# Interface edits in a nanobody against a Streptomyces STAS domain protein

The target was a STAS domain-containing protein from Streptomyces. The site lay in its loops and included the start of the chain and several acidic residues.

Target sequence: MQMEQQVTVLQDKDGVRVIECAGEFDQDTLPPLKAATTEAAGDPALRRIVLDVSRVTFADSAMLNTLLMLLRSGRLVLAGPIPVQLDRLMEITQCRALFTTADSMEAARNRQQARPPQAALPAR

Starting nanobody: QVQLQESGGGLVQAGGSLRLTCALSERSSSIKRVGWFRQPPGKEREFVASLNERSGNTHYTDSVKGRFTISRDNAENTLYLQMNSLKTEDTAVYYCAASDKSSFRSAERKIYWGQGTQVTVSS

This is the structural model for those sequences.
């Protein structure tokens, strides 16, 4: 198996879909992630989409745009620990605070979220 | 088009080391990923290691992690595979590869291959 990029979609449990990311994400490697996130965002049965980014080794602005598009679903939780390179990218682009994050995939899956706060989505 | 030529293969005892070299015939800004594949006797060609030309990020198949190191010399336009602690299972024809995409698995990628160099690890 080539390890430059891997996207794994786990079986849904309790209305939560987990998408695991590993490796490098740029314009050339994003299509499998874009397909998985588009499918998840379009599934009304899901109450939460967990994107596990803990094994991402490189991300650029194309990856960040993909995360921002998924954020519009209102159901995204990023599962960390967030890698330093991705965290720095989010900081210099001033978007870190827009994302709901959890320290692990388990924490993200089990997170209590009865309803989104009124200002939780970047509607502007 | 980029042309790739491997060298450094040969016969080595288990536990030994070899360093494979891949000369790239021209510098091309369209190449984004370089790497090594191998074809064991009677098996399909399989991924060994790769290196992103821009970031320097590397990836390895699990069976070689900690034993093999891929590296790049841009001044000499050369790619290396340092193979340590060799096992008989590492016996294969090793191919240098280059791609115009940042992953060898990317859609619509073009992969350029070398002719291969034989590595034989004896017990």
């Amino acid at each position: 198996m080539q390890m430059e990029q891997q996207v794994t979609v786990l079986q849904d449990k309790d209305g939560v879909r987990v998408i695991e990311c590993a490796g490098e994400f740029d314009q050339d490697t994003l299509p499998p992630l874009k397909a998985a996130t588009t499918e998840a965002a379009g599934d009304p049965a899901l109450r939460r989409i967990v994107l596990d980014v803990s094994r991402v080794t490189f991300a650029d602005s194309a990856m960040l745009n993909t995360l921002l598009m998924l954020l519009r679903s209102g159901r995204l939780v990023l599962a960390g620990p967030i890698p330093v390179q991705l965290d720095r990218l989010m900081e210099i682009t001033q978007c870190r605070a827009l994302f709901t994050t959890a320290d692990s995939m388990e924490a993200a899956r089990n997170r209590q979220q009865a309803r989104p706060p009124q200002a939780a989505l970047p509607a502007r | 088009q980029v042309q790739l030529q491997e060298s450094g293969g040969g016969l080595v005892q288990a536990g030994g080391s070899l360093r494979l070299t891949c000369a790239l015939s021209e510098r091309s800004s369209s190449i984004k990923r370089v790497g090594w594949f191998r074809q064991p006797p009677g098996k399909e060609r399989e991924f060994v290691a790769s290196l992103n030309e821009r970031s320097g990020n590397t990836h390895y198949t699990d069976s070689v992690k900690g034993r093999f190191t891929i590296s790049r010399d841009n001044a000499e336009n050369t790619l290396y595979l340092q193979m340590n602690s060799l096992k008989t299972e590492d016996t294969a024809v090793y191919y240098c590869a280059a791609s115009d995409k940042s992953s060898f698995r990317s859609a619509e990628r073009k992969i350029y291959w070398g002719q291969g160099t034989q590595v034989t690890v004896s017990s």

All structures and binding outcomes described here were computed, and none was measured. Residues are numbered sequentially along each chain, not by an antibody scheme. Every edit was made in the nanobody, and each mutant was built from and compared with the working design, the best one up to that point.

## 1. Positions 52 and 105

The first mutant had histidine in place of Asn52 (CDR2) and threonine in place of Arg105 (CDR3). Asn52 had hydrogen-bonded to target Glu24, while Arg105 had no consistent partner.

Predicted binding was stronger, and this became the working design. His52 lay against target Glu24 and Phe58, and Thr105 grazed Glu4. Nanobody Arg54 and Ser55 also reached Phe58, and Arg54 formed a salt bridge with target Asp60. Ser50 lost its hydrogen bond to target Glu4, and His59 its packing against Met3. Covering the aromatic ring of Phe58 probably outweighed these losses.

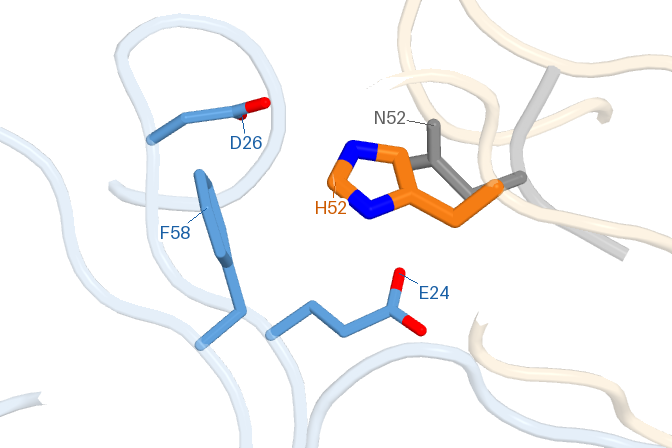
Histidine in place of Asn52 near target Glu24, Asp26 and Phe58, with the old side chain gray, the new one orange and target residues blue. In every panel, a dashed line is a polar contact in that particular model; a bond that most other predictions lack is treated as absent in the text.

## 2. Positions 32, 33 and 50

This mutant carried serine in place of Lys32 and glycine in place of Arg33 (both CDR1), with histidine in place of Ser50 (CDR2). Lys32 had formed a salt bridge with target Asp28, Arg33 had paired with Glu4 and Glu24, and Ser50 had brushed Glu4.

Predicted binding was far weaker, and the edits were discarded. No reliable pose emerged, plausibly because acidic target residues had lost their positive partners.

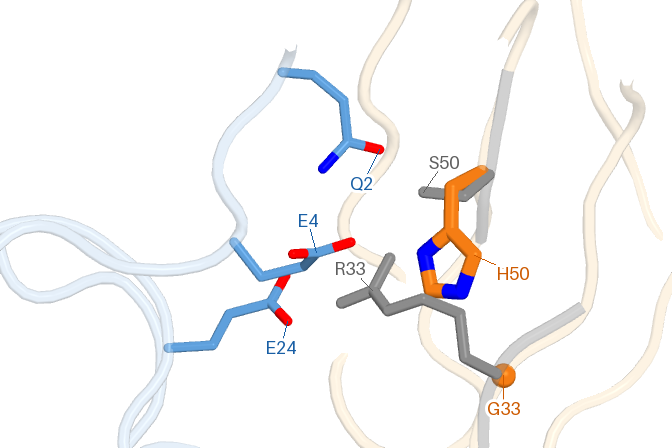
Histidine in place of Ser50 and glycine in place of Arg33, overlaid on the earlier pose beside target Gln2, Glu4 and Glu24.

## 3. Positions 101, 103 and 104

CDR3 received arginine in place of Lys101, glutamate in place of Ser103 and tryptophan in place of Phe104. Lys101 had rested against target Asp28, and Ser103 had hydrogen-bonded to Glu4, which Phe104 only skimmed.

The modelled interface deteriorated, so the working design stood. Arg101 gained a salt bridge with Asp28 and Trp104 remained peripheral, but Glu103, now against target Thr29, sat close to Glu4. Replacing a hydrogen bond with repulsion between carboxylates was the likeliest cost.

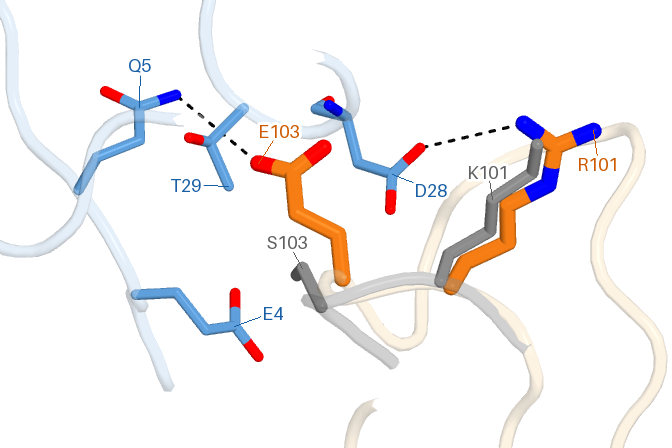
Glutamate in place of Ser103 and arginine in place of Lys101, with target Glu4, Gln5, Asp28 and Thr29.

## 4. Positions 50 and 103

Asparagine in place of Ser50 accompanied histidine in place of Ser103. Both serines had faced target Glu4, although only Ser103 hydrogen-bonded to it.

The pair was predicted to impair binding and was dropped. Asn50 gained a hydrogen bond to Glu4, but His103 made only glancing contacts, and nanobody Arg33 lost its salt bridge to Glu4. The larger side chains may have disturbed the polar network around this glutamate.

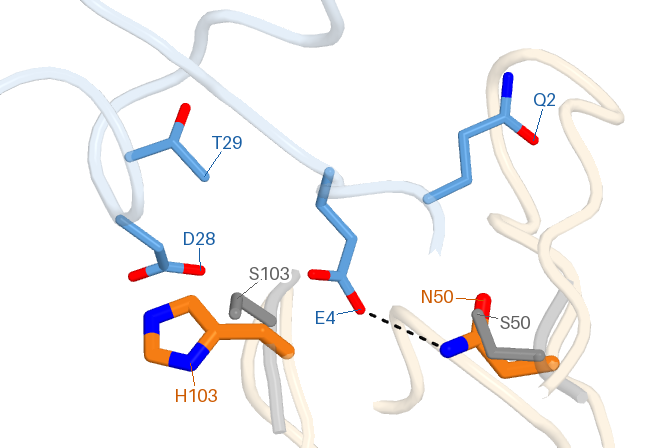
Histidine in place of Ser103 and asparagine in place of Ser50, with target Gln2, Glu4, Asp28 and Thr29.

## 5. Position 106

The sole edit was histidine in place of Ser106, a CDR3 residue that had scarcely reached target Asp28.

It was predicted to stabilize the complex and was carried forward. His106 lay against Asp28, suggesting that the ring filled space that serine could not.

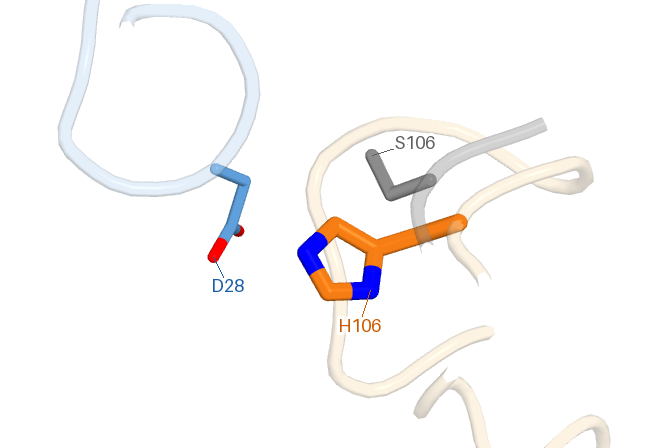
Histidine in place of Ser106, beside target Asp28.

## 6. Positions 59, 104 and 108

This mutant combined methionine in place of His59 (CDR2) with tryptophan in place of Phe104 and arginine in place of Glu108 (both CDR3). His59 had leaned on target Gln2, Phe104 had grazed Glu4, and Glu108 had made no lasting contact.

The modelled interface improved, and all three edits entered the working design. Met59 lay along target Gln2, Met3 and Glu4. Trp104 met target Met1 and hydrogen-bonded to Glu4 through its own backbone, while Arg108 found no steady partner. Closer packing around the start of the target chain probably helped, though this mutant alone could not apportion the credit.

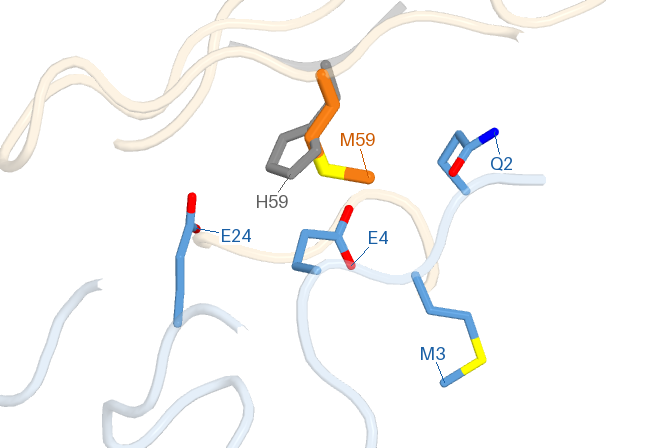
Methionine in place of His59, with target Gln2, Met3, Glu4 and Glu24.

## 7. Positions 55 and 57

CDR2 received leucine in place of Ser55, which had touched target Phe58, and histidine in place of Asn57, which had hydrogen-bonded to Glu24 and Thr57.

Predicted binding was much weaker, and neither edit was kept. The nanobody could not be placed with confidence, so crowding and the loss of the amide's hydrogen bonds remained only possible explanations.

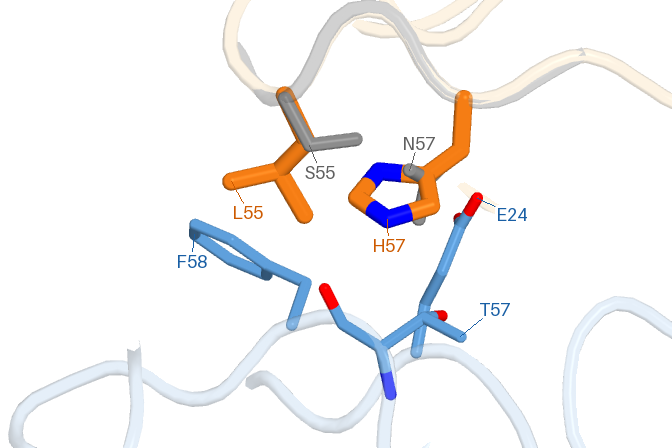
Histidine in place of Asn57 and leucine in place of Ser55, overlaid on the earlier pose beside target Glu24, Thr57 and Phe58.

## 8. Positions 52, 103 and 104

The edits were isoleucine in place of His52, glutamate in place of Ser103 and arginine in place of Trp104. His52 had contacted target Glu24 and Phe58, Ser103 had bonded to Glu4, and Trp104 had engaged Met1 and Glu4.

Together they were predicted to destabilize the complex greatly and were rejected. No dependable arrangement was found. Repulsion from Glu4 may have recurred, compounded by lost ring packing.

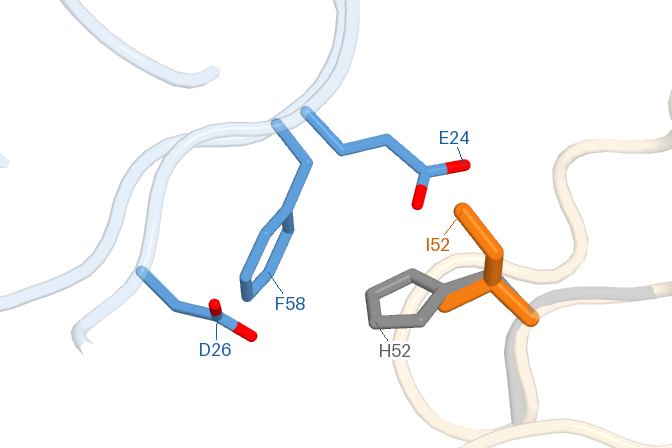
Isoleucine in place of His52, superimposed on the earlier pose with target Glu24, Asp26 and Phe58.

## 9. Positions 32 and 57

Histidine stood in place of both Lys32, the salt-bridge partner of target Asp28, and Asn57, the hydrogen-bond partner of target Glu24 and Thr57.

The modelled interface deteriorated sharply, and the mutant was set aside. Its pose was uncertain. Histidine, usually neutral, probably replaced neither the charge of lysine nor the bonding geometry of asparagine.

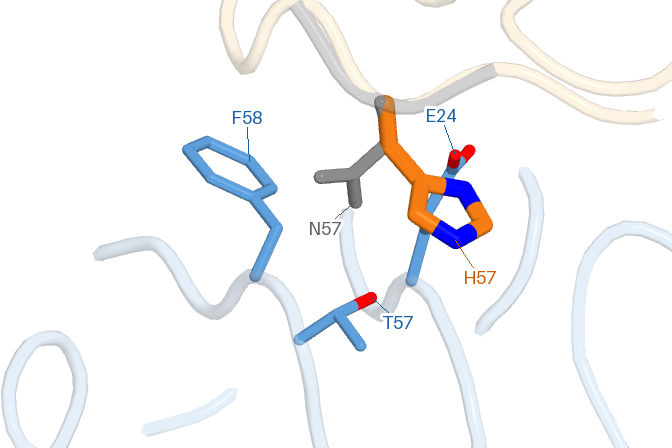
Histidine in place of Asn57, with target Glu24, Thr57 and Phe58.

## 10. Positions 33 and 55

This mutant had isoleucine in place of Arg33, which had paired with target Glu24, and aspartate in place of Ser55, which had abutted Phe58.

The edits were predicted to impair binding severely and were not retained. No convincing pose resulted. Removing a positive charge while adding a negative one presumably suited this acidic surface poorly.

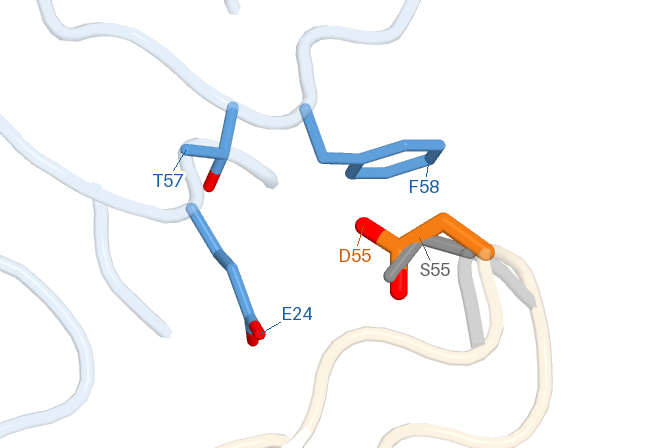
Aspartate in place of Ser55, overlaid on the earlier pose beside target Glu24, Thr57 and Phe58.

## 11. Positions 33, 59 and 102

Alanine in place of Arg33 was combined with serine in place of Met59 and asparagine in place of Ser102 (CDR3). Arg33 had paired with target Glu24, Met59 had covered Gln2 through Glu4, and Ser102 had hydrogen-bonded to Asp26 and Asp28.

Predicted binding was far weaker, leaving the working design unchanged. With no trustworthy pose, the effects of lost charge, reduced packing and altered hydrogen bonding could not be separated.

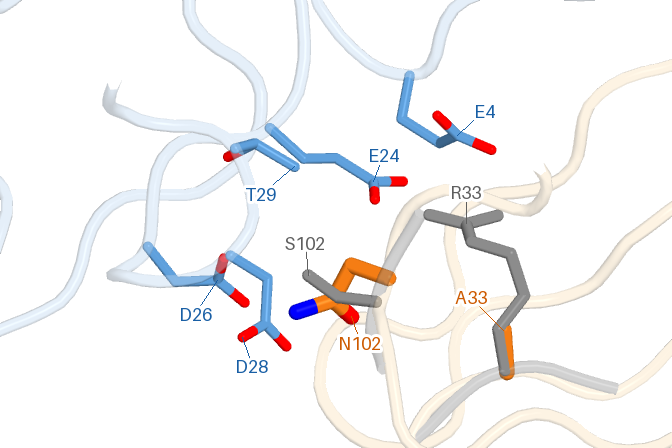
Asparagine in place of Ser102 and alanine in place of Arg33, overlaid on the earlier pose with target Glu4, Glu24, Asp26, Asp28 and Thr29.

## 12. Position 59

Histidine in place of Met59 restored the starting residue where methionine had spanned target Gln2, Met3 and Glu4.

The reversion was predicted to destabilize the complex, so methionine stayed. His59 hydrogen-bonded to the backbone of Met3 but packed against that residue alone. The broader reach of flexible methionine was apparently worth more than the hydrogen bond.

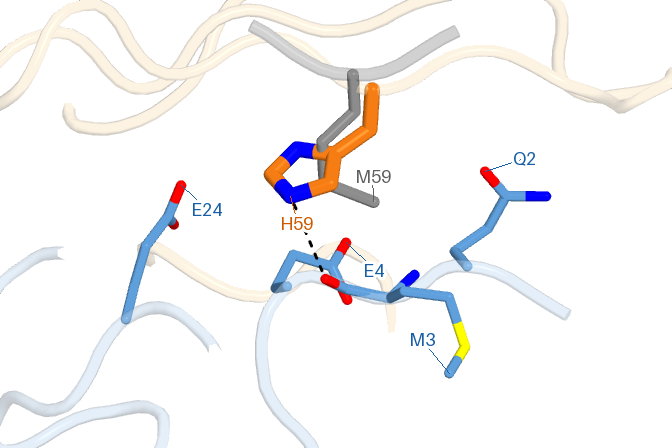
Histidine in place of Met59, with target Gln2, Met3, Glu4 and Glu24.

## 13. Arginine at position 52

This mutant carried only arginine in place of His52, whose ring had rested against target Glu24 and Phe58.

The modelled interface deteriorated greatly, and histidine was retained. Arg52 formed salt bridges with target Glu24 and Asp26 and still touched Phe58, while nanobody Asn57 gained a hydrogen bond to the backbone of Thr57. However, nanobody Arg54 lost its contacts with target Phe58 and Asp60, and framework Phe37 no longer packed against target Met1. The longer side chain may have gained its charge pairs by shifting the rest of the interface.

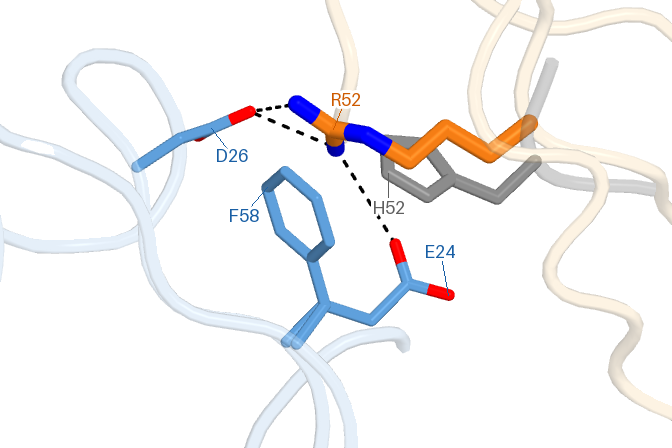
Arginine in place of His52, with target Glu24, Asp26 and Phe58.

## 14. Isoleucine at position 52

Isoleucine in place of His52 was now tested alone, again removing the ring beside target Glu24 and Phe58.

Predicted binding was much weaker, and the edit was discarded. No pose could be assigned reliably. Taken with asparagine and arginine, this suggested that a flat, polar ring fitted best between the carboxylate and the aromatic side chain.

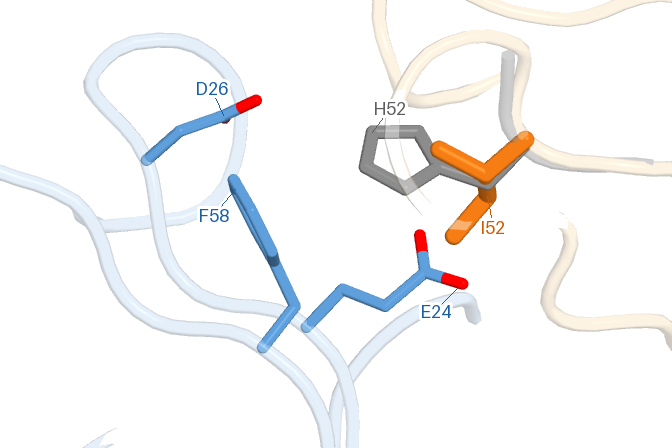
Isoleucine in place of His52, overlaid on the earlier pose beside target Glu24, Asp26 and Phe58.

## 15. Positions 33 and 55

Serine in place of Arg33 came with tyrosine in place of Ser55. The old residues had contacted target Glu24 and Phe58, respectively.

The combination was predicted to destabilize the complex severely and was dropped. Its orientation was unresolved. The missing salt bridge was again a plausible cause, although the bulk of tyrosine could have contributed.

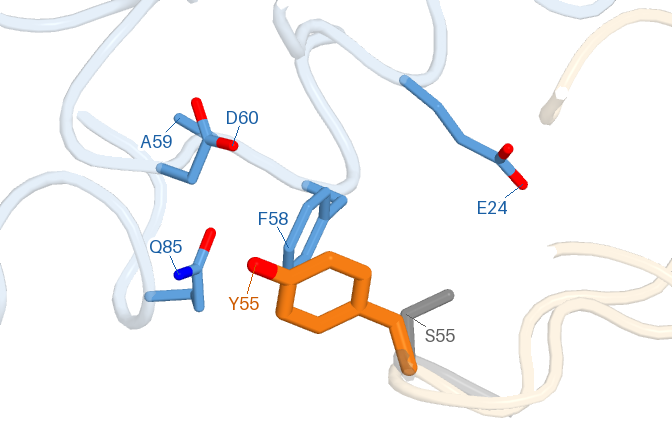
Tyrosine in place of Ser55, superimposed on the earlier pose with target Glu24, Phe58, Ala59, Asp60 and Gln85.

## 16. Positions 101 and 106

Tyrosine was introduced in place of both Lys101 and His106, which had each lain against target Asp28.

The modelled interface deteriorated steeply, and the working design stood. No credible pose remained, perhaps because two bulky, neutral rings crowded an aspartate that had also lost a nearby positive charge.

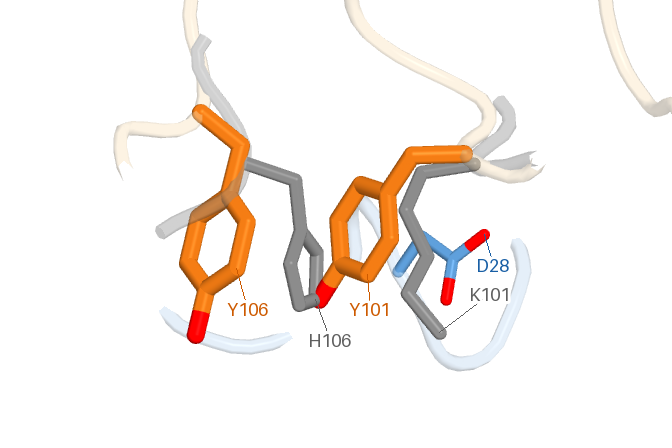
Tyrosine in place of Lys101 and of His106, beside target Asp28.

## 17. Positions 57 and 103

This mutant had threonine in place of both Asn57 and Ser103. The former had hydrogen-bonded to target Glu24 and Thr57, the latter to Glu4.

These edits were predicted to impair binding greatly and were not adopted. The nanobody's placement was uncertain. Because threonine can also form hydrogen bonds, reach or branching probably mattered at one or both positions.

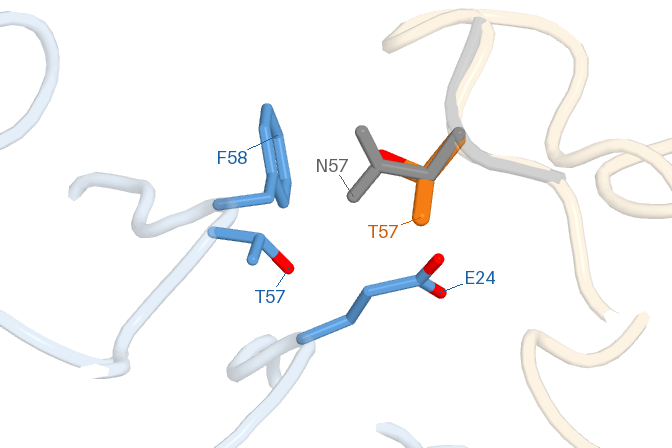
Threonine in place of Asn57, overlaid on the earlier pose beside target Glu24, Thr57 and Phe58.

## The final design and the target's preferences

The best design was mutant 6, with far stronger predicted binding than the start and an interface modelled with moderate confidence. It had acquired His52, Met59, Trp104, Thr105, His106 and Arg108.

Final nanobody: QVQLQESGGGLVQAGGSLRLTCALSERSSSIKRVGWFRQPPGKEREFVASLHERSGNTMYTDSVKGRFTISRDNAENTLYLQMNSLKTEDTAVYYCAASDKSSWTHARRKIYWGQGTQVTVSS

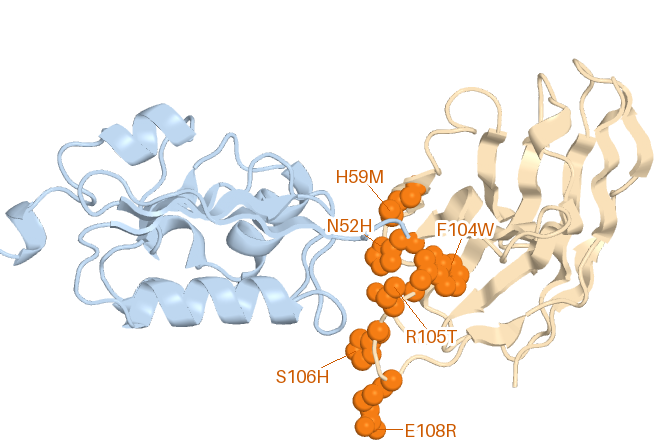
The whole final complex, with the target pale blue, the nanobody pale orange and side chains differing from the start as orange spheres.

The predictions favored positive charges and compact hydrogen-bonding groups opposite the target's acidic loops. Nanobody Lys32 and Arg33 paired with target Asp28 and Glu24, respectively. Asn57 bonded to target Glu24 and Thr57, Ser102 to Asp26 and Asp28, and Ser103 to Glu4. These positions were only edited in combinations, so their individual importance remained an inference.

For packing, single edits supported histidine at 52 against target Glu24 and Phe58, methionine at 59 along Gln2 to Glu4, and histidine at 106, which joined Lys101 against target Asp28. Nanobody Arg54 and Ser55 also covered Phe58, with Arg54 pairing with target Asp60. Phe37, Trp104 and Thr105 gathered around target Met1, and Phe47 met Gln2. The separate contributions of Trp104, Thr105 and Arg108 were not established.

The predictions disfavored mutants that removed the CDR1 charges, introduced acidic residues at 55 or 103, enlarged the interface serines at 50, 55, 102 or 103, replaced Asn57, or placed tyrosines at both 101 and 106. Neither isoleucine nor arginine could stand in for His52, and the arginine result suggested that even on this acidic site, new salt bridges need not repay the loss of neighboring contacts.